Fitting a nanobody to the translation repressor RelE

This site on RelE, a translation repressor from Pseudomonadota, poses a mixed chemical problem. Arginines and an aspartate lie beside leucines and a methionine, so a binder has to cover greasy surface while accommodating charges of both signs.

Target sequence: MRLRWTADAVRDRDAIYDYVEARSPRAAIRLDTLFSQRAADLSRLPAMGRPGRVPGTRELIAHRNYILVYDLTDTDVRILRLLHAARLWPPQERR

Starting nanobody: EVQLVESGGGLVQPGGSLTLSCAASGFTVDTYLMAWYRQAPGKKRELVAGINSFDNTVYDDSVKGRFTISRDNAKNSVYLQMNSLRAEDTAVYYCARVNTGFRGDLKYVWGQGTLVTVSS

Here is the predicted structure of the unmutated complex.
Amino acid sequence: MRLRWTADAVRDRDAIYDYVEARSPRAAIRLDTLFSQRAADLSRLPAMGRPGRVPGTRELIAHRNYILVYDLTDTDVRILRLLHAARLWPPQERR
Amino acid sequence: EVQLVESGGGLVQPGGSLTLSCAASGFTVDTYLMAWYRQAPGKKRELVAGINSFDNTVYDDSVKGRFTISRDNAKNSVYLQMNSLRAEDTAVYYCARVNTGFRGDLKYVWGQGTLVTVSS
Repeated sequence: MRLRWTADAVRDRDAIYDYVEARSPRAAIRLDTLFSQRAADLSRLPAMGRPGRVPGTRELIAHRNYILVYDLTDTDVRILRLLHAARLWPPQERR
Repeated sequence: EVQLVESGGGLVQPGGSLTLSCAASGFTVDTYLMAWYRQAPGKKRELVAGINSFDNTVYDDSVKGRFTISRDNAKNSVYLQMNSLRAEDTAVYYCARVNTGFRGDLKYVWGQGTLVTVSS
């Protein structure tokens, strides 16, 4: 299947990179490479994740501290979010 | 060179168990997406189970709860534990190193296959 990163997922990925890079540029590169590899695994075996908390999505534990949220079309694996595992998901509505 | 050799197939009665082994040479199994596929006569080769370098696993729905994929990095091997076998599980089972997206020019590497026959 074709692999695509949504704008939201790219922003998530960039934010993680910047946070980690401030502490260790080498660790940031290694972690970002890991995320790319985990997404590539999904393009080959899309069912490797489990059903996600949001209906219609799936989740893959990509790292001890990070989860890829994705969905499937007929042709694409779409990476929707890349989230720290302790972060609330889905976002709760507030007034 | 890169090679996968399956073993452990055979004749077993329904409800029985088998363990398939896949010995790899020419690469390390803990750096690749590895999988078991099977092909019954007259059918397409289908995914049975997969394991990636981070130990994420996937199973076909027809084998969930009955089959377990695992990896032994010291022996450079991948295993498929098959329990509660059914006649429908009769097939040739193939170990595969799955092509990764990083180097999209790598082809799948297949073993020669090992026959599993489930029959009373």

All structures and binding effects here are model predictions, not experimental findings. Each chain is numbered sequentially. Target residues carry the prefix RelE, and all others belong to the nanobody. Each trial is compared with the working design, the best variant so far.

1. Problem: Is the CDR3 variant V98->L going to bind the target worse? Solution: No, it is predicted to bind better. Valine rests against RelE R44, while the longer leucine also reaches RelE L45, and L33 gains contact with RelE R44. Fuller nonpolar packing probably explains the gain. L98 joins the working design.

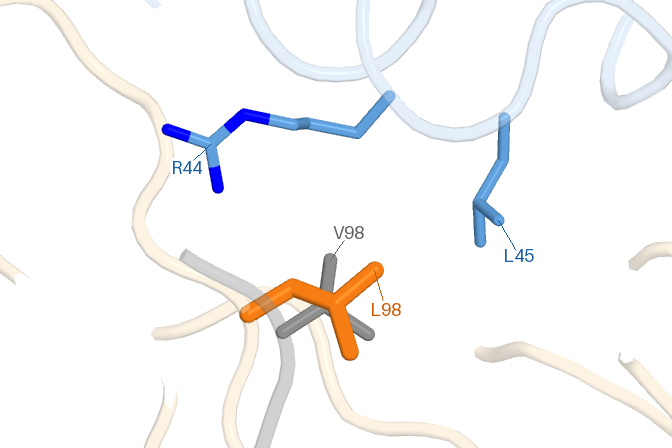
V98->L, with the old side chain gray, the new one orange, and RelE R44 and L45 blue. In every panel, a dashed line is a polar contact in that particular model; the text follows the consensus of the predictions, so the two can differ.

2. Problem: If N56->L were made in CDR2, would you call the result a stronger or weaker binder? Solution: Much weaker, by prediction. Asparagine lies against RelE M48 and L60 and hydrogen-bonds to the backbone of RelE I61. Leucine's side chain cannot make that bond, which may be why the variant has no reliable modelled placement. N56 stays.

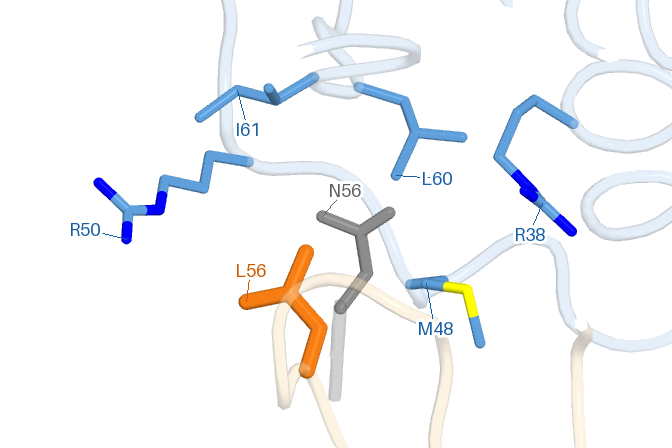
N56->L near RelE M48, L60 and I61.

3. Problem: If we introduced D30->S/F102->V, should we expect the binder to improve? Solution: Yes, improvement is expected. Position 30 in CDR1 has no stable contact in either form. In CDR3, phenylalanine sits against RelE S36, whereas valine only grazes RelE S36, Q37 and A40. These contacts do not explain the gain, and neither substitution can be credited alone. Both carry forward.

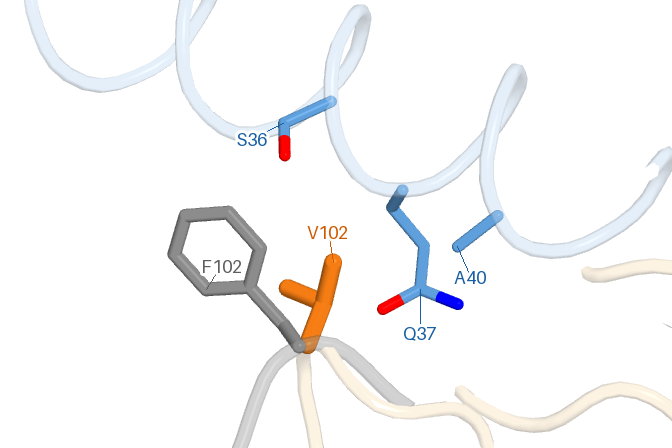
F102->V beside RelE S36, Q37 and A40.

4. Problem: Is the N56->M variant going to bind worse? Solution: Yes, far worse in the model, which settles on no dependable complex. Methionine is flexible and might suit RelE M48 and L60, but it lacks the amide that bonds to the RelE I61 backbone. The working design keeps N56.

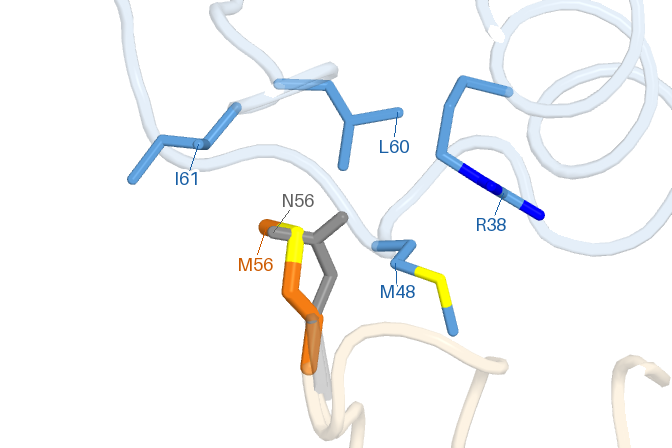
N56->M near RelE M48, L60 and I61.

5. Problem: Would S53->D in CDR2 make a stronger or weaker binder? Solution: Weaker, as computed. Serine's hydrogen bond to RelE R38 becomes a salt bridge, but the new carboxylate sits close to RelE D41. L98 packing and an L106 backbone hydrogen bond, both with RelE R44, also disappear. Repulsion and these losses seem to outweigh the bridge, and S53 stays.

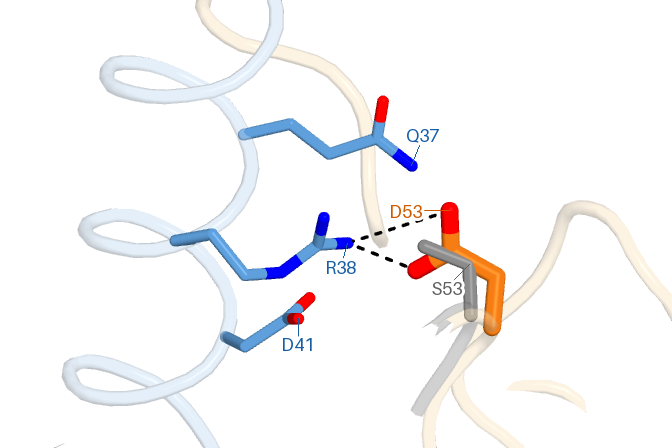
S53->D with RelE Q37, R38 and D41.

6. Problem: If we introduced V58->W in CDR2, should we expect improvement? Solution: No, expect a steep decline. Valine fits against RelE L45, A47 and M48. With tryptophan the nanobody cannot be placed reliably, suggesting that the double ring is too bulky for this patch. V58 remains.

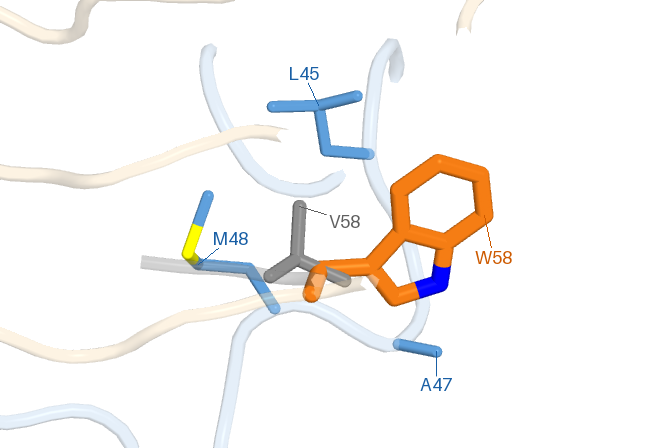
V58->W beside RelE L45, A47 and M48.

7. Problem: Is the CDR2 variant G50->I/T57->S going to bind worse? Solution: Yes, predicted binding is far worse. G50 lightly brushes RelE L45 and M48, and T57 brushes RelE M48. The variant has no trustworthy bound structure. Isoleucine may crowd the space that glycine leaves, but this trial cannot separate the substitutions. Neither is kept.

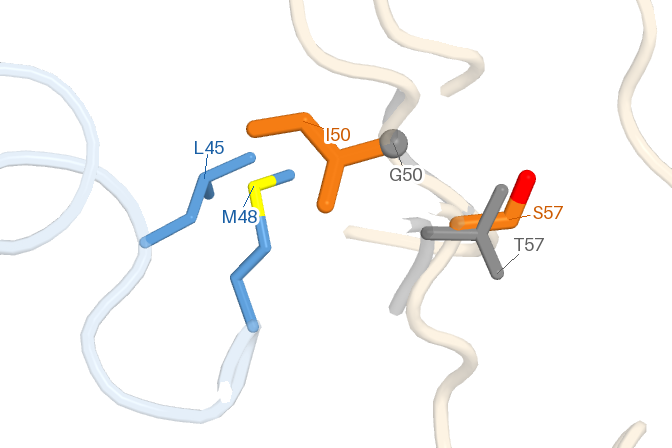
G50->I/T57->S laid onto the earlier design's pose, with RelE L45 and M48.

8. Problem: If N56->D were made, would you call the result stronger or weaker? Solution: Much weaker, the model predicts. Aspartate preserves the packing with RelE M48 and L60 but loses the bond to the RelE I61 backbone. F54 trades RelE I61 for RelE L34 and R38, and T100 leaves RelE A40. Since the shape hardly changes, the likely causes are the missing hydrogen-bond donor and the added charge. N56 stays.

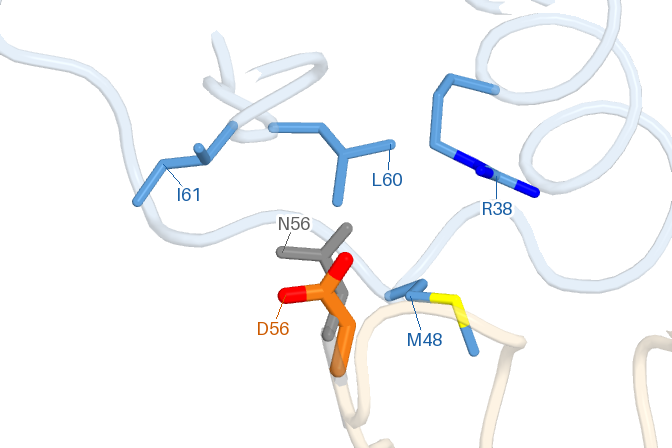
N56->D with RelE R38, M48, L60 and I61.

9. Problem: Should we expect S53->K to improve the binder? Solution: No, expect a large decline. Serine hydrogen-bonds to RelE R38, while lysine yields no credible docked arrangement. A long, positive side chain beside that arginine plausibly brings both crowding and repulsion. S53 is retained.

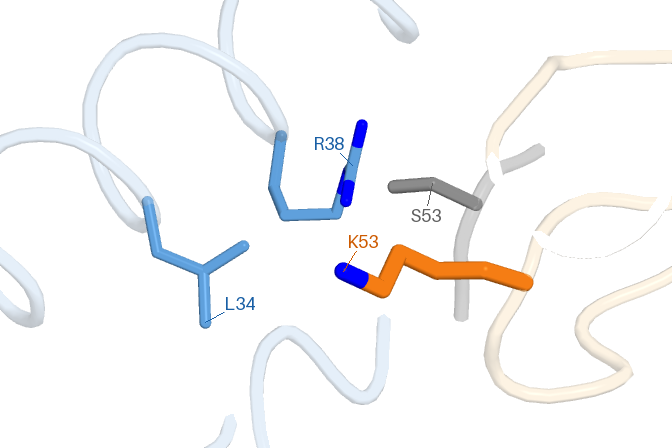
S53->K near RelE L34 and R38.

10. Problem: Is G50->V/F54->Y in CDR2 going to bind worse? Solution: Yes, far worse by prediction. Glycine skims RelE L45 and M48, and phenylalanine lies along RelE I61, A62 and H63. The variant's placement is too uncertain to read contacts from. Valine's bulk, tyrosine's hydroxyl or both could be responsible, and both substitutions are dropped.

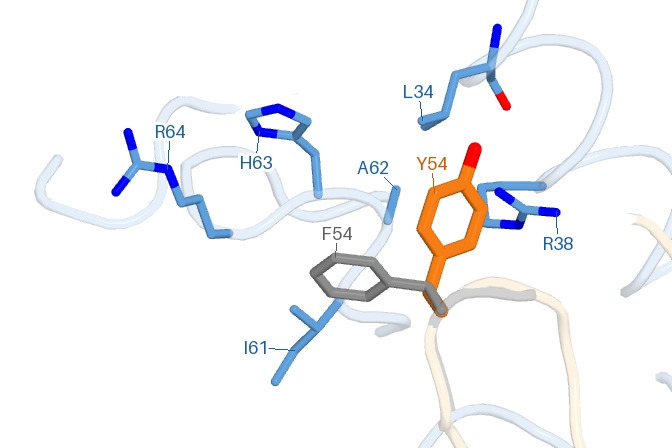
F54->Y laid onto the earlier design's pose, near RelE I61, A62 and H63.

11. Problem: If Y108->D were made in CDR3, would the binder be stronger or weaker? Solution: Much stronger, as modelled. Tyrosine leans on RelE R44 and hydrogen-bonds to it, whereas aspartate forms a salt bridge with it. Pairing the charges appears to more than repay the loss of the L106 backbone bond to the same arginine. D108 enters the working design.

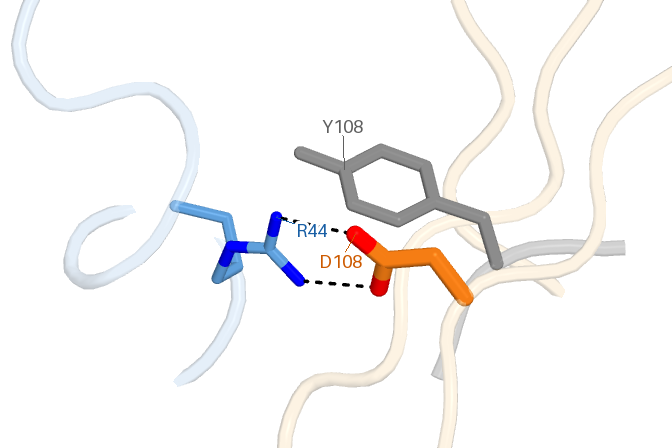
Y108->D beside RelE R44.

12. Problem: If we introduced D105->R in CDR3, should we expect improvement? Solution: No, expect no meaningful change. Neither side chain holds a lasting contact with the target, which probably explains why reversing the charge matters so little. V102 loses contact with RelE A40 at no evident cost. D105 stays.

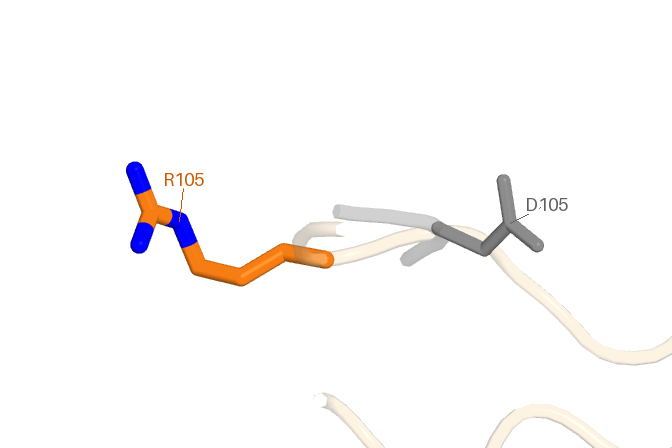
D105->R, with no target residue close enough to draw.

13. Problem: Is the L98->Q variant going to bind worse? Solution: Yes, worse binding is predicted. Leucine covers RelE R44 and L45, while polar glutamine only grazes the arginine. As with valine, failing to reach RelE L45 seems costly. L98 remains.

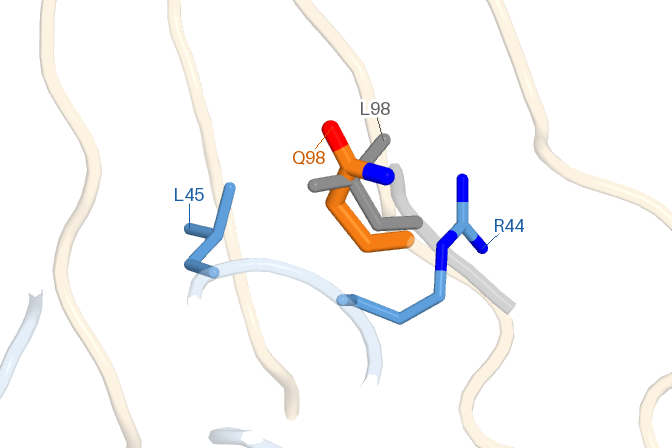
L98->Q with RelE R44 and L45.

14. Problem: Would you call N56->L/V58->W a stronger or weaker binder? Solution: Far weaker, by computation. L56 touches RelE M48, L60 and I61 but makes no backbone hydrogen bond. W58 retains RelE A47 and M48, yet both it and L98 lose RelE L45. Each substitution also fares badly alone, and combining them brings no rescue. Neither carries forward.

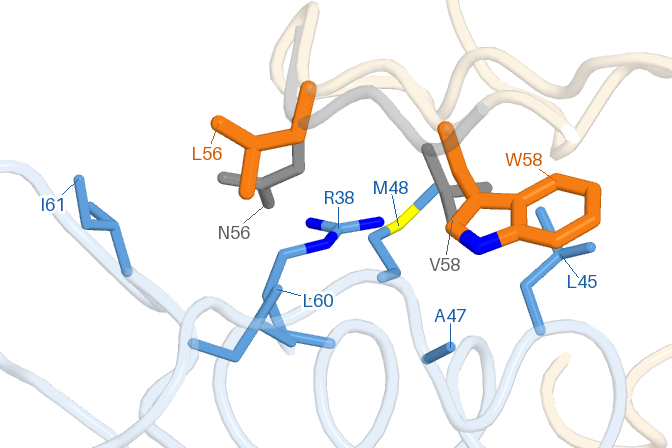
N56->L/V58->W with RelE L45, A47, M48, L60 and I61.

15. Problem: If we introduced G50->W, should we expect the binder to improve? Solution: No, expect a sharp decline. Glycine just reaches RelE L45 and M48, and tryptophan leaves no convincing complex. This single substitution agrees with the paired isoleucine and valine trials in suggesting little room for a side chain. G50 stays.

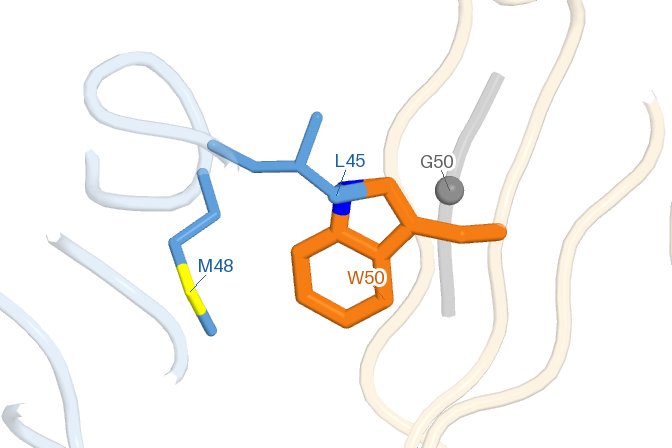
G50->W near RelE L45 and M48.

16. Problem: Is the CDR3 variant N99->S going to bind worse? Solution: No, about equally in the model. Both residues hydrogen-bond to RelE R44 through their own backbone, so the side chain presumably contributes little. The working design keeps N99.

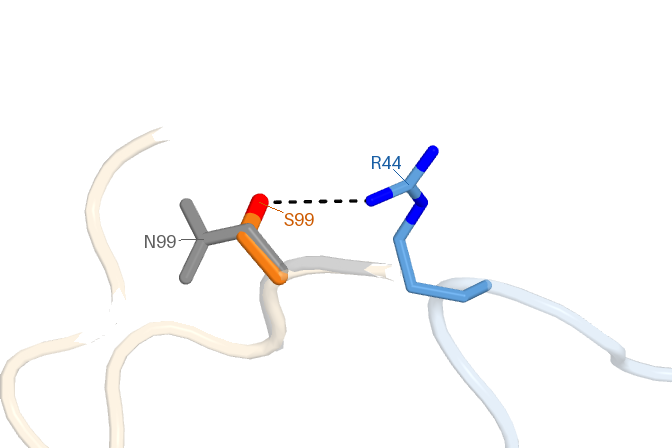
N99->S beside RelE R44.

17. Problem: If N52->D were made in CDR2, would the result be stronger or weaker? Solution: Weaker, by prediction. Asparagine hydrogen-bonds to RelE D41 and nestles against it and RelE M48. Aspartate keeps the methionine contact but exchanges RelE D41 for a salt bridge with RelE R38. Elsewhere, R103 pairs with RelE D41 and F54 reaches RelE L34. These gains apparently fail to compensate for replacing a donor with an acid near another acid. N52 stays.

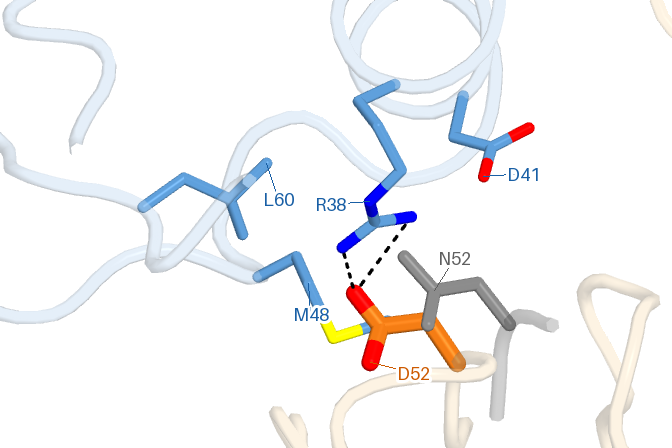
N52->D with RelE R38, D41 and M48.

18. Problem: Should we expect D108->W to improve the binder? Solution: No, expect a decline. Tryptophan rests on RelE R44 but gives up the salt bridge. Together with the tyrosine result, this suggests that a negative charge serves better here than an aromatic ring. D108 is retained.

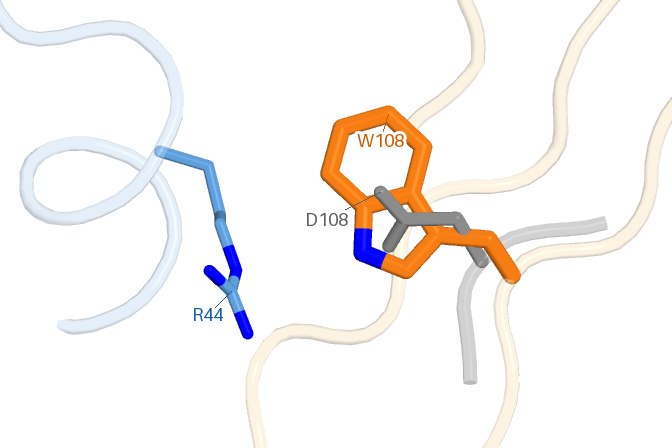
D108->W beside RelE R44.

The best variant in the series is the working design from trial 11, D30->S/V98->L/F102->V/Y108->D. It is predicted to bind far better than the start, and its interface is modelled with confidence.

Final sequence: EVQLVESGGGLVQPGGSLTLSCAASGFTVSTYLMAWYRQAPGKKRELVAGINSFDNTVYDDSVKGRFTISRDNAKNSVYLQMNSLRAEDTAVYYCARLNTGVRGDLKDVWGQGTLVTVSS

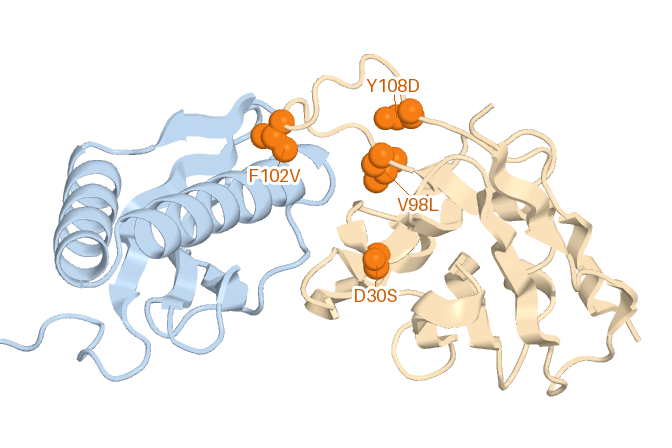
The final complex, with RelE pale blue, the nanobody pale orange and the side chains that differ from the start as orange spheres.

In CDR3, the predictions favor surrounding RelE R44 with an acid at 108, a backbone hydrogen bond from 99, and a leucine at 98 that also reaches RelE L45. S30 and V102 are supported only as a pair, while positions 99 and 105 tolerate the substitutions tried.

In CDR2, they favor compact, neutral hydrogen-bonding groups: N52 for RelE D41, S53 for RelE R38, and especially N56 for the RelE I61 backbone. A modest nonpolar side chain at 58 covers RelE L45, A47 and M48. L33 and framework L47 also meet RelE L45, and F54 lies along RelE I61 to H63, although no trial isolates these three. The predictions argue against bulk at 50 or 58, loss of the amide at 56, and the charges tried at 52 and 53, even when a new salt bridge forms.